# Fitting a helical minibinder to ErpK

The site on ErpK, a protein from Capnocytophaga, posed a problem of mixed chemistry. Its helices displayed leucines, isoleucines and glycines close to glutamates, lysines and serines. Covering the greasy parts of such a surface can also strip water from its polar groups, which is costly unless they find new partners.

Target sequence: MDKEQFLKEAQDKISALTEKISTLTESLGLQTGDLKEKAQEEINKLLADKSSLTEKLEALKNLSGDKWEEAKDAFNEISSGNISDGIQKGINSLKNLF

Starting minibinder, 81 residues: SLAEFQRLQAESVARAATLIRQKKRAGGMTDAEIMSSAMNQVIREVENDPGIKSPLLRINMKIFLKMLKKEMLKVIARKAQ

In silico complex, binder last:
């Protein structure tokens, strides 16, 4: 997969998340109680995913073409979604200090 | 690699815990200030770490640490209520 195709696929994923967030946000105004709270939590997760992908995409745009092949494999390994699991482990390690 | 990312995550969290303990012993800061100060220092250490050879791994470590800081500040804010 070349750089331009990879960036397009990443942008398409960001666009899909944006549409899903918009849809859930519109329906949020029609909900109350526990359903509204659960929908808000899903929106928050999607916003975090969108923010993470957006930052990764901007970082990749800034890499020179001569570094691209080295970075591609690292990105694919990391983009398999281990940030949220690491965040939970980090919270569990640090929360007891407060 | 994924294993390297996970190892660096664990190491950076352990480093942050050390800094938090030191800053709590020193006194004079709120819990939110301690968290922000410790995490900002770990972020700077990752930014300047020559042992992280991959620019993308360095960027992903920064994203991880910034997100962890944000989540921990939420945890601290809830306990302060």
């Amino acid at each position: 997969m070349d750089k331009e195709q990879f960036l397009k696929e990443a942008q398409d994923k960001i666009s899909a998340l944006t549409e899903k967030i918009s849809t859930l946000t519109e329906s949020l105004g029609l909900q109350t109680g526990d359903l509204k709270e659960k929908a808000q939590e899903e929106i928050n997760k999607l916003l975090a995913d969108k923010s993470s992908l957006t930052e990764k995409l901007e970082a990749l745009k800034n890499l020179s073409g001569d570094k691209w092949e080295e970075a591609k494999d690292a990105f694919n390994e990391i983009s398999s979604g281990n940030i949220s699991d690491g965040i939970q482990k980090g919270i569990n390690s640090l929360k007891n200090l407060f | 690699s994924l294993a390297e990312f996970q190892r660096l995550q664990a190491e950076s969290v352990a480093r942050a815990a050390t800094l938090i303990r030191q800053k709590k012993r020193a006194g004079g800061m709120t819990d939110a200030e301690i968290m922000s100060s410790a995490m900002n220092q770990v972020i700077r250490e990752v930014e300047n770490d020559p042992g992280i050879k991959s620019p993308l791994l360095r960027i992903n470590m920064k994203i991880f640490l910034k997100m962890l800081k944000k989540e921990m500040l939420k945890v601290i804010a809830r306990k302060a209520q």

All structures and binding effects here were computed with a model, and none was measured. Each step mutated the incumbent, meaning the best binder so far, and was judged against it. Mutations were carried forward only when the variant ranked higher.

## The target's C-terminal end

Ile20Phe and Leu65Ala were together predicted to be beneficial. On binder helix 1, Phe20 lay against target Leu97 and Phe98 as isoleucine had, while position 65 on helix 3 had no lasting contact in either form. The larger ring may have covered this hydrophobic patch better, although the paired change left the credit uncertain. Both mutations were kept.

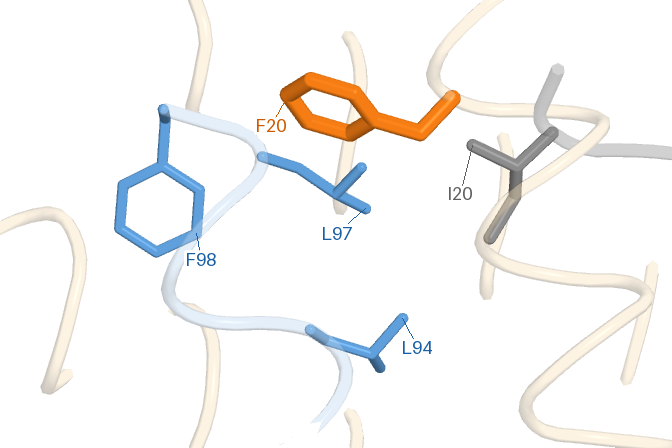
Ile20Phe, with the old side chain in gray, the new one in orange, and target Leu94, Leu97 and Phe98 in blue. The close-ups each come from a single predicted structure, whose polar contacts are dashed; the text counts only contacts that most of the models share.

Met35Gln with Ile43Leu, both on binder helix 2, ranked lower. Methionine had rested on target Phe98, which glutamine only grazed, and position 43 had no stable target contact either way. Binder Val75 and Lys79 also lost their packing on that ring, so a wider disturbance around it may have contributed.

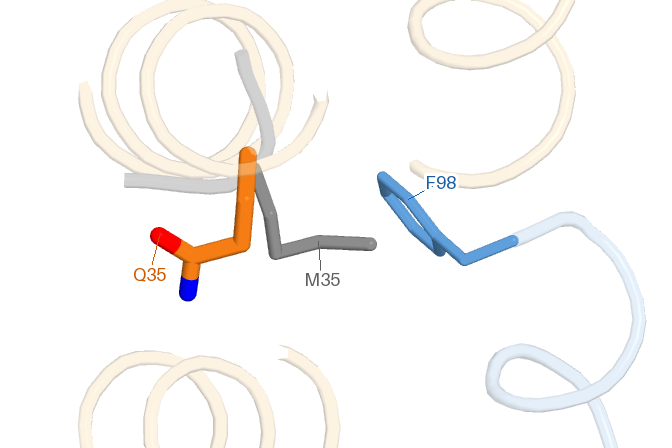
Met35Gln beside target Phe98.

## The binder's N-terminus

Ser1His plus Leu2Lys gave a predicted loss. Binder Leu2 had leaned on target Asn82, whereas lysine only brushed Asn82 and Glu77, forming no salt bridge with the latter. Position 1 was marginal before and after. Lost leucine packing was a plausible cause, and the incumbent stood.

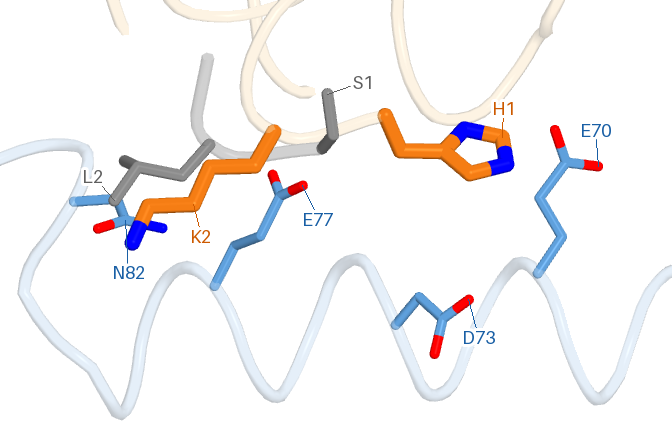
Ser1His and Leu2Lys near target Glu70, Asp73, Glu77 and Asn82.

## Helix 3 opposite target Glu55 and Lys56

Asn60Asp, made alone, was predicted to boost binding. Asparagine had hydrogen-bonded to target Lys56 and touched Ile78. Aspartate formed a salt bridge with that lysine, hydrogen-bonded to target Ser52, and lay against both Ile78 and Ile83. A similarly sized side chain with a complementary charge apparently suited this spot, and Asp60 joined the incumbent.

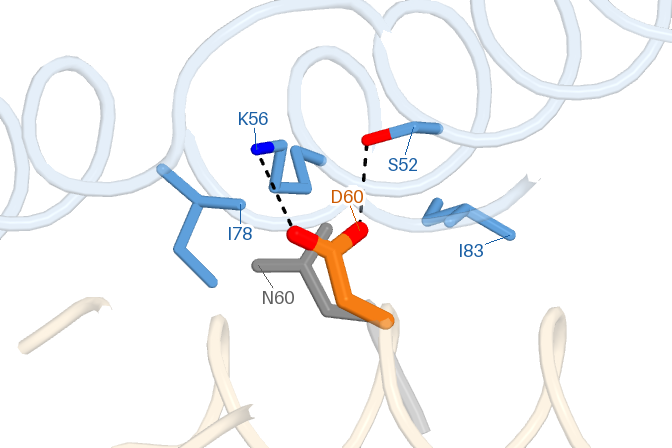
Asn60Asp among target Ser52, Lys56, Ile78 and Ile83.

Leu56Ile was predicted to be deleterious. Leucine had contacted target Lys56, Ala74 and Phe75; isoleucine gave up Phe75 but added Leu60, Ala71 and Ile78. Farther away, binder Lys79 lost its hydrogen bond to the backbone of target Phe98. The contacts offered no clear explanation, though a beta-branched residue may have sat less comfortably in the helix.

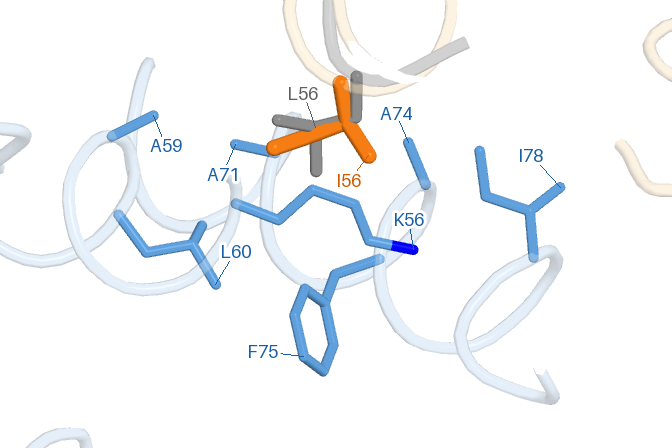
Leu56Ile with target Lys56, Leu60, Ala71, Ala74, Phe75 and Ile78.

Pairing Ile59Glu with Phe64Ile lowered the ranking. Binder Ile59 had packed against target Glu55 and Lys56, and glutamate instead put a negative charge close to Glu55. Binder Ile64 retained the ring's contacts with target Gly86 and Ile87 and added Ile83. Charge repulsion was a reasonable suspect, but removing the ring could also have mattered.

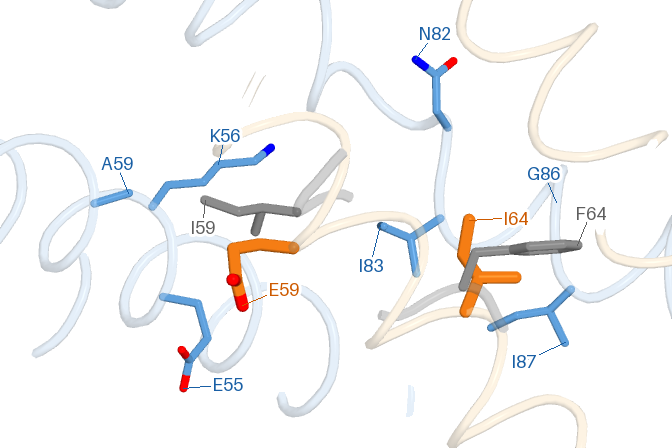
Ile59Glu and Phe64Ile facing target Glu55, Lys56, Ile83, Gly86 and Ile87.

Ala17Val and Ile63Val were predicted to diminish binding. On binder helix 1, Val17 gained packing against target Leu97, but its neighbors Val13 and Ala16 lost theirs against target Leu94. The shorter Val63 still met target Ser51, Ser52 and Ile83 but no longer reached Glu55. Either mutation could have loosened the fit, and neither was retained.

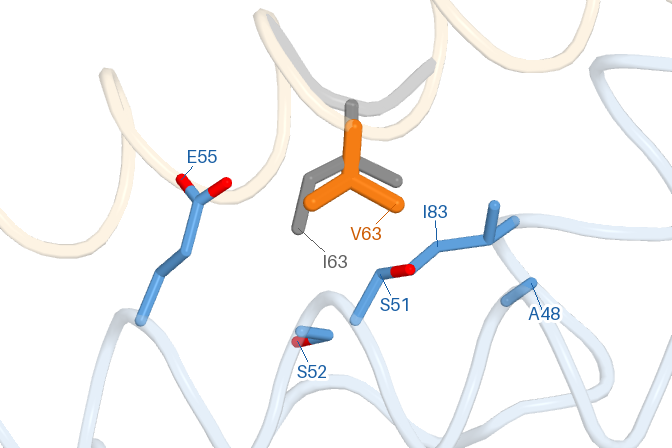
Ile63Val near target Ala48, Ser51, Ser52, Glu55 and Ile83.

Met35Leu with Ile59Arg produced a predicted gain. Arginine kept isoleucine's packing against target Glu55 and added a salt bridge to it, while binder Leu35 lost methionine's contact with target Phe98. Given the earlier glutamate result, charge complementarity at position 59 was the likelier explanation, though it was not isolated. Both mutations were carried forward, so contact from position 35 appeared dispensable.

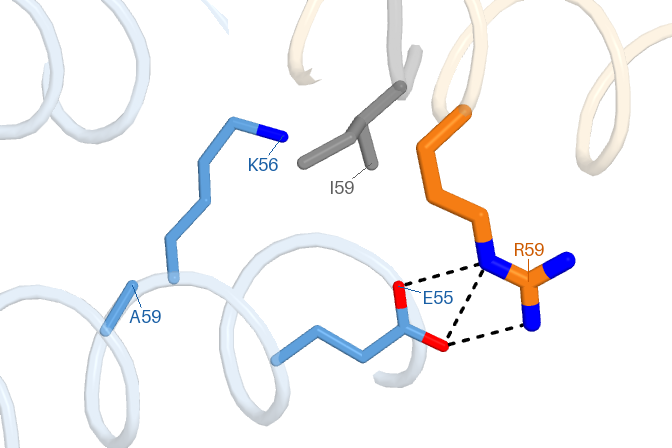
Ile59Arg opposite target Glu55, Lys56 and Ala59.

## Around target Ile83 and the adjoining polar edge

Leu2Ser plus Phe64Tyr ranked far lower. Serine lost leucine's packing on target Glu77 and Asn82, along with the backbone hydrogen bond to Glu77. Tyrosine stayed against target Gly86 and Ile87 and even hydrogen-bonded to the Gly86 backbone. The cost may have come from loosening the binder's N-terminus, from accommodating a hydroxyl at a close-packed site, or from both.

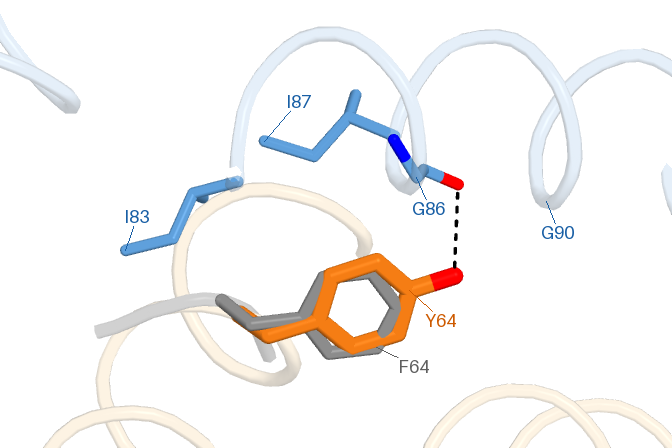
Phe64Tyr over target Ile83, Gly86, Ile87 and Gly90.

Phe5Leu and Lys79Met brought a large predicted loss. Binder Phe5 had spanned target Ile78, Asn82 and Ile83, which leucine merely skimmed, and binder Leu2 lost contacts too. At the far end, Met79 still touched target Phe98 but could not reproduce lysine's hydrogen bonds to the backbone of target Lys95 and Phe98. Both ends of the interface seemed to suffer, so the blame could not be divided.

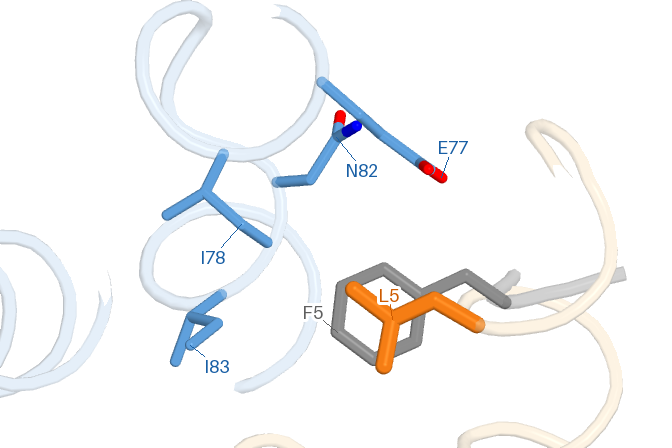
Phe5Leu beside target Glu77, Ile78, Asn82 and Ile83.

Asp31Leu with Asp60Ile ranked far below the incumbent. The model could not place this binder reliably, leaving no new contacts to interpret. Previously, binder Asp31 had touched target Phe98, and Asp60 had made polar bonds to target Ser52 and Lys56. Isoleucine can make neither bond, which suggested position 60 as a cause, consistent with the isolated Asn60Asp result.

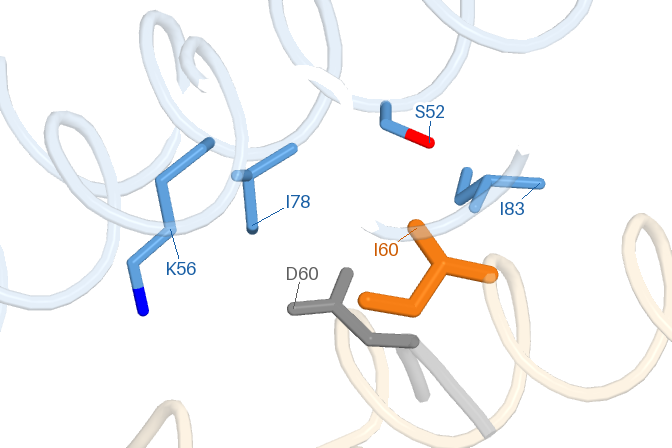
Asp60Ile with target Ser52, Lys56, Ile78 and Ile83.

Asp31Asn and Arg59Ser were predicted to be strongly deleterious. Asparagine preserved the contact with target Phe98, while serine replaced arginine's packing and salt bridge at target Glu55 with a hydrogen bond. Binder Leu2 and Gln9 also lost hydrogen bonds. A short neutral side chain was probably a poor substitute for a long cationic one, although Asn31 could have contributed.

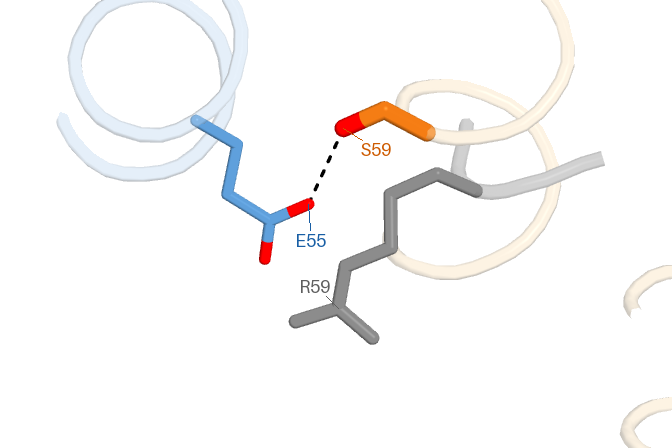
Arg59Ser opposite target Glu55.

## Along the target's C-terminal helix

For Phe64Ile with Lys79Trp, the predicted loss was large. Isoleucine again met target Ile83 as well as Gly86 and Ile87. Tryptophan lay against target Lys95 and Phe98 without lysine's hydrogen bonds to their backbone, and binder helix 1 lost contacts around target Asn82 and Ile83. This fitted a preference for phenylalanine at 64 and lysine at 79, without establishing either separately.

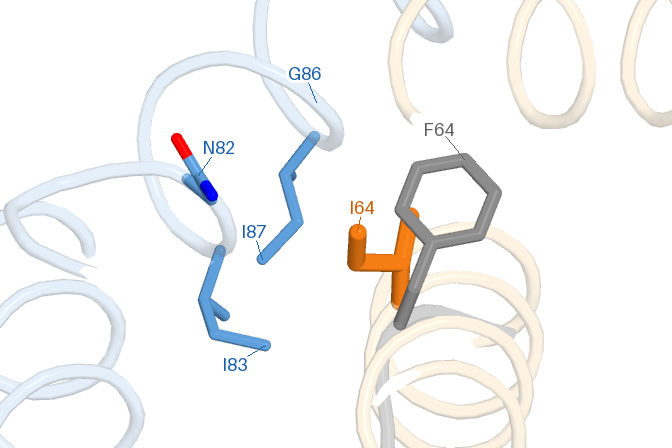
Phe64Ile near target Asn82, Ile83, Gly86 and Ile87.

Met72Tyr, on its own, ranked far lower. Methionine had nestled among target Ile91, Leu94, Lys95 and Phe98, but the tyrosine variant yielded no trustworthy bound arrangement. A rigid ring with a polar tip presumably could not fit where the flexible, nonpolar chain had, so Met72 remained.

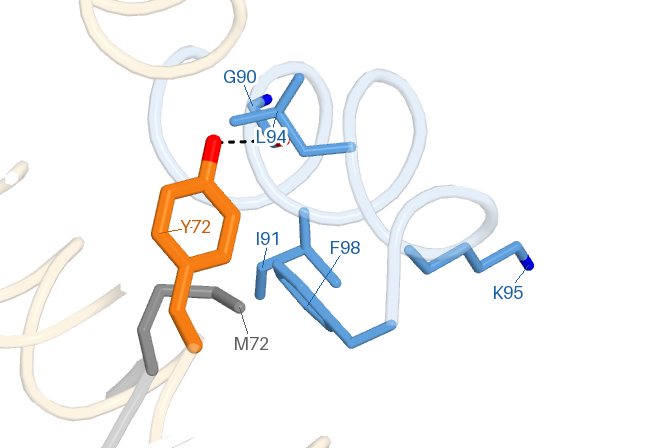
Met72Tyr among target Gly90, Ile91, Leu94, Lys95 and Phe98.

## The flank near target Asn44 and Ala48

Met67Ala plus Glu71Gly was predicted to be roughly neutral. Alanine kept methionine's contact with target Ile87, lost Ala48, and exchanged packing on Asn44 for a backbone hydrogen bond. Glycine gave up glutamate's packing and its hydrogen bond to target Asn44, but also removed a negative charge near target Glu41, which now paired with binder Arg78. These effects may have canceled out, and the incumbent was unchanged.

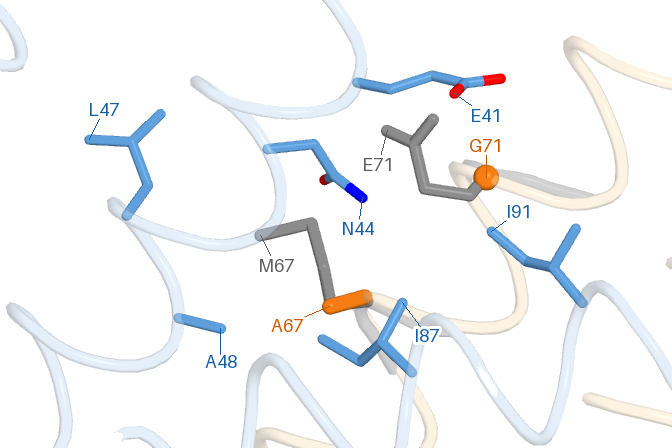
Met67Ala and Glu71Gly facing target Glu41, Asn44, Ala48, Ile87 and Ile91.

Asp31Met with Met67Val ranked higher, and both were adopted. Valine held on to target Ala48 and Ile87 while releasing Asn44, and binder Met31 scarcely reached target Phe98, where aspartate had packed. The contacts did not explain the predicted gain. A more compact fit at 67 or removal of charge at 31 might have helped.

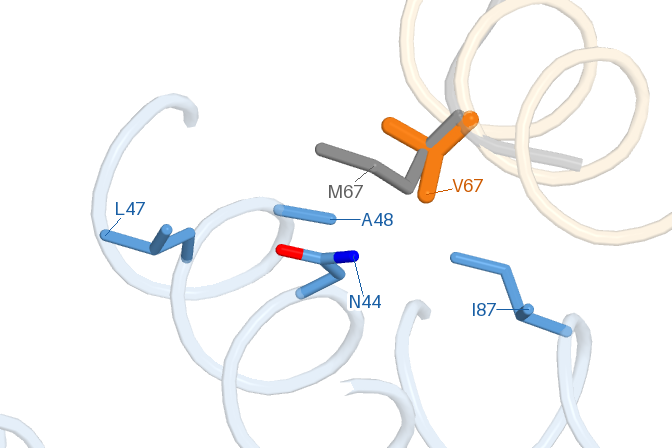
Met67Val beside target Asn44, Leu47, Ala48 and Ile87.

## The interface as a whole

That variant was the best overall, ranking far above the start with a confidently predicted interface. It carried Ile20Phe, Asp31Met, Met35Leu, Ile59Arg, Asn60Asp, Leu65Ala and Met67Val.

Final sequence: SLAEFQRLQAESVARAATLFRQKKRAGGMTMAEILSSAMNQVIREVENDPGIKSPLLRRDMKIFAKVLKKEMLKVIARKAQ

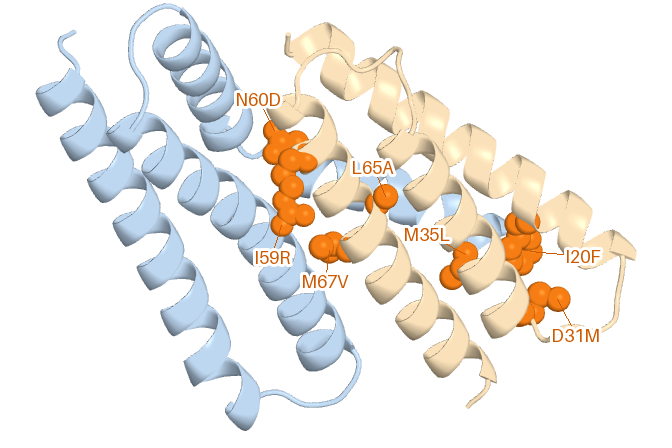
The final complex, with the target in pale blue, the binder in pale orange, and side chains that differ from the start as orange spheres.

The predictions favored a nonpolar strip along the target's C-terminal helix. Binder Phe5 covered target Ile78 and Ile83, Phe64 lay over Gly86 and Ile87, and Val13 and Leu68 met Gly90 and Leu94. Farther along, flexible binder Met72 sat among target Ile91, Leu94 and Phe98, while aromatic Phe20 covered Leu97 and Phe98.

Beside that strip, they favored matched charges: aspartate at binder position 60 for target Lys56 and Ser52, the only gain traced to a single mutation, and arginine at 59 for target Glu55. They also favored keeping the binder's aliphatic Leu2, Leu56 and Ile63, and its Lys79 as a hydrogen-bond donor to the target backbone. Binder position 67 tolerated smaller nonpolar residues.

The clearest binder changes to avoid were tyrosine at 72 and, less severely, isoleucine at 56. Paired steps also argued against an acidic or small polar residue at 59, a hydrophobic one at 60 or 79, a polar one at 2, and replacing either Phe5 or Phe64.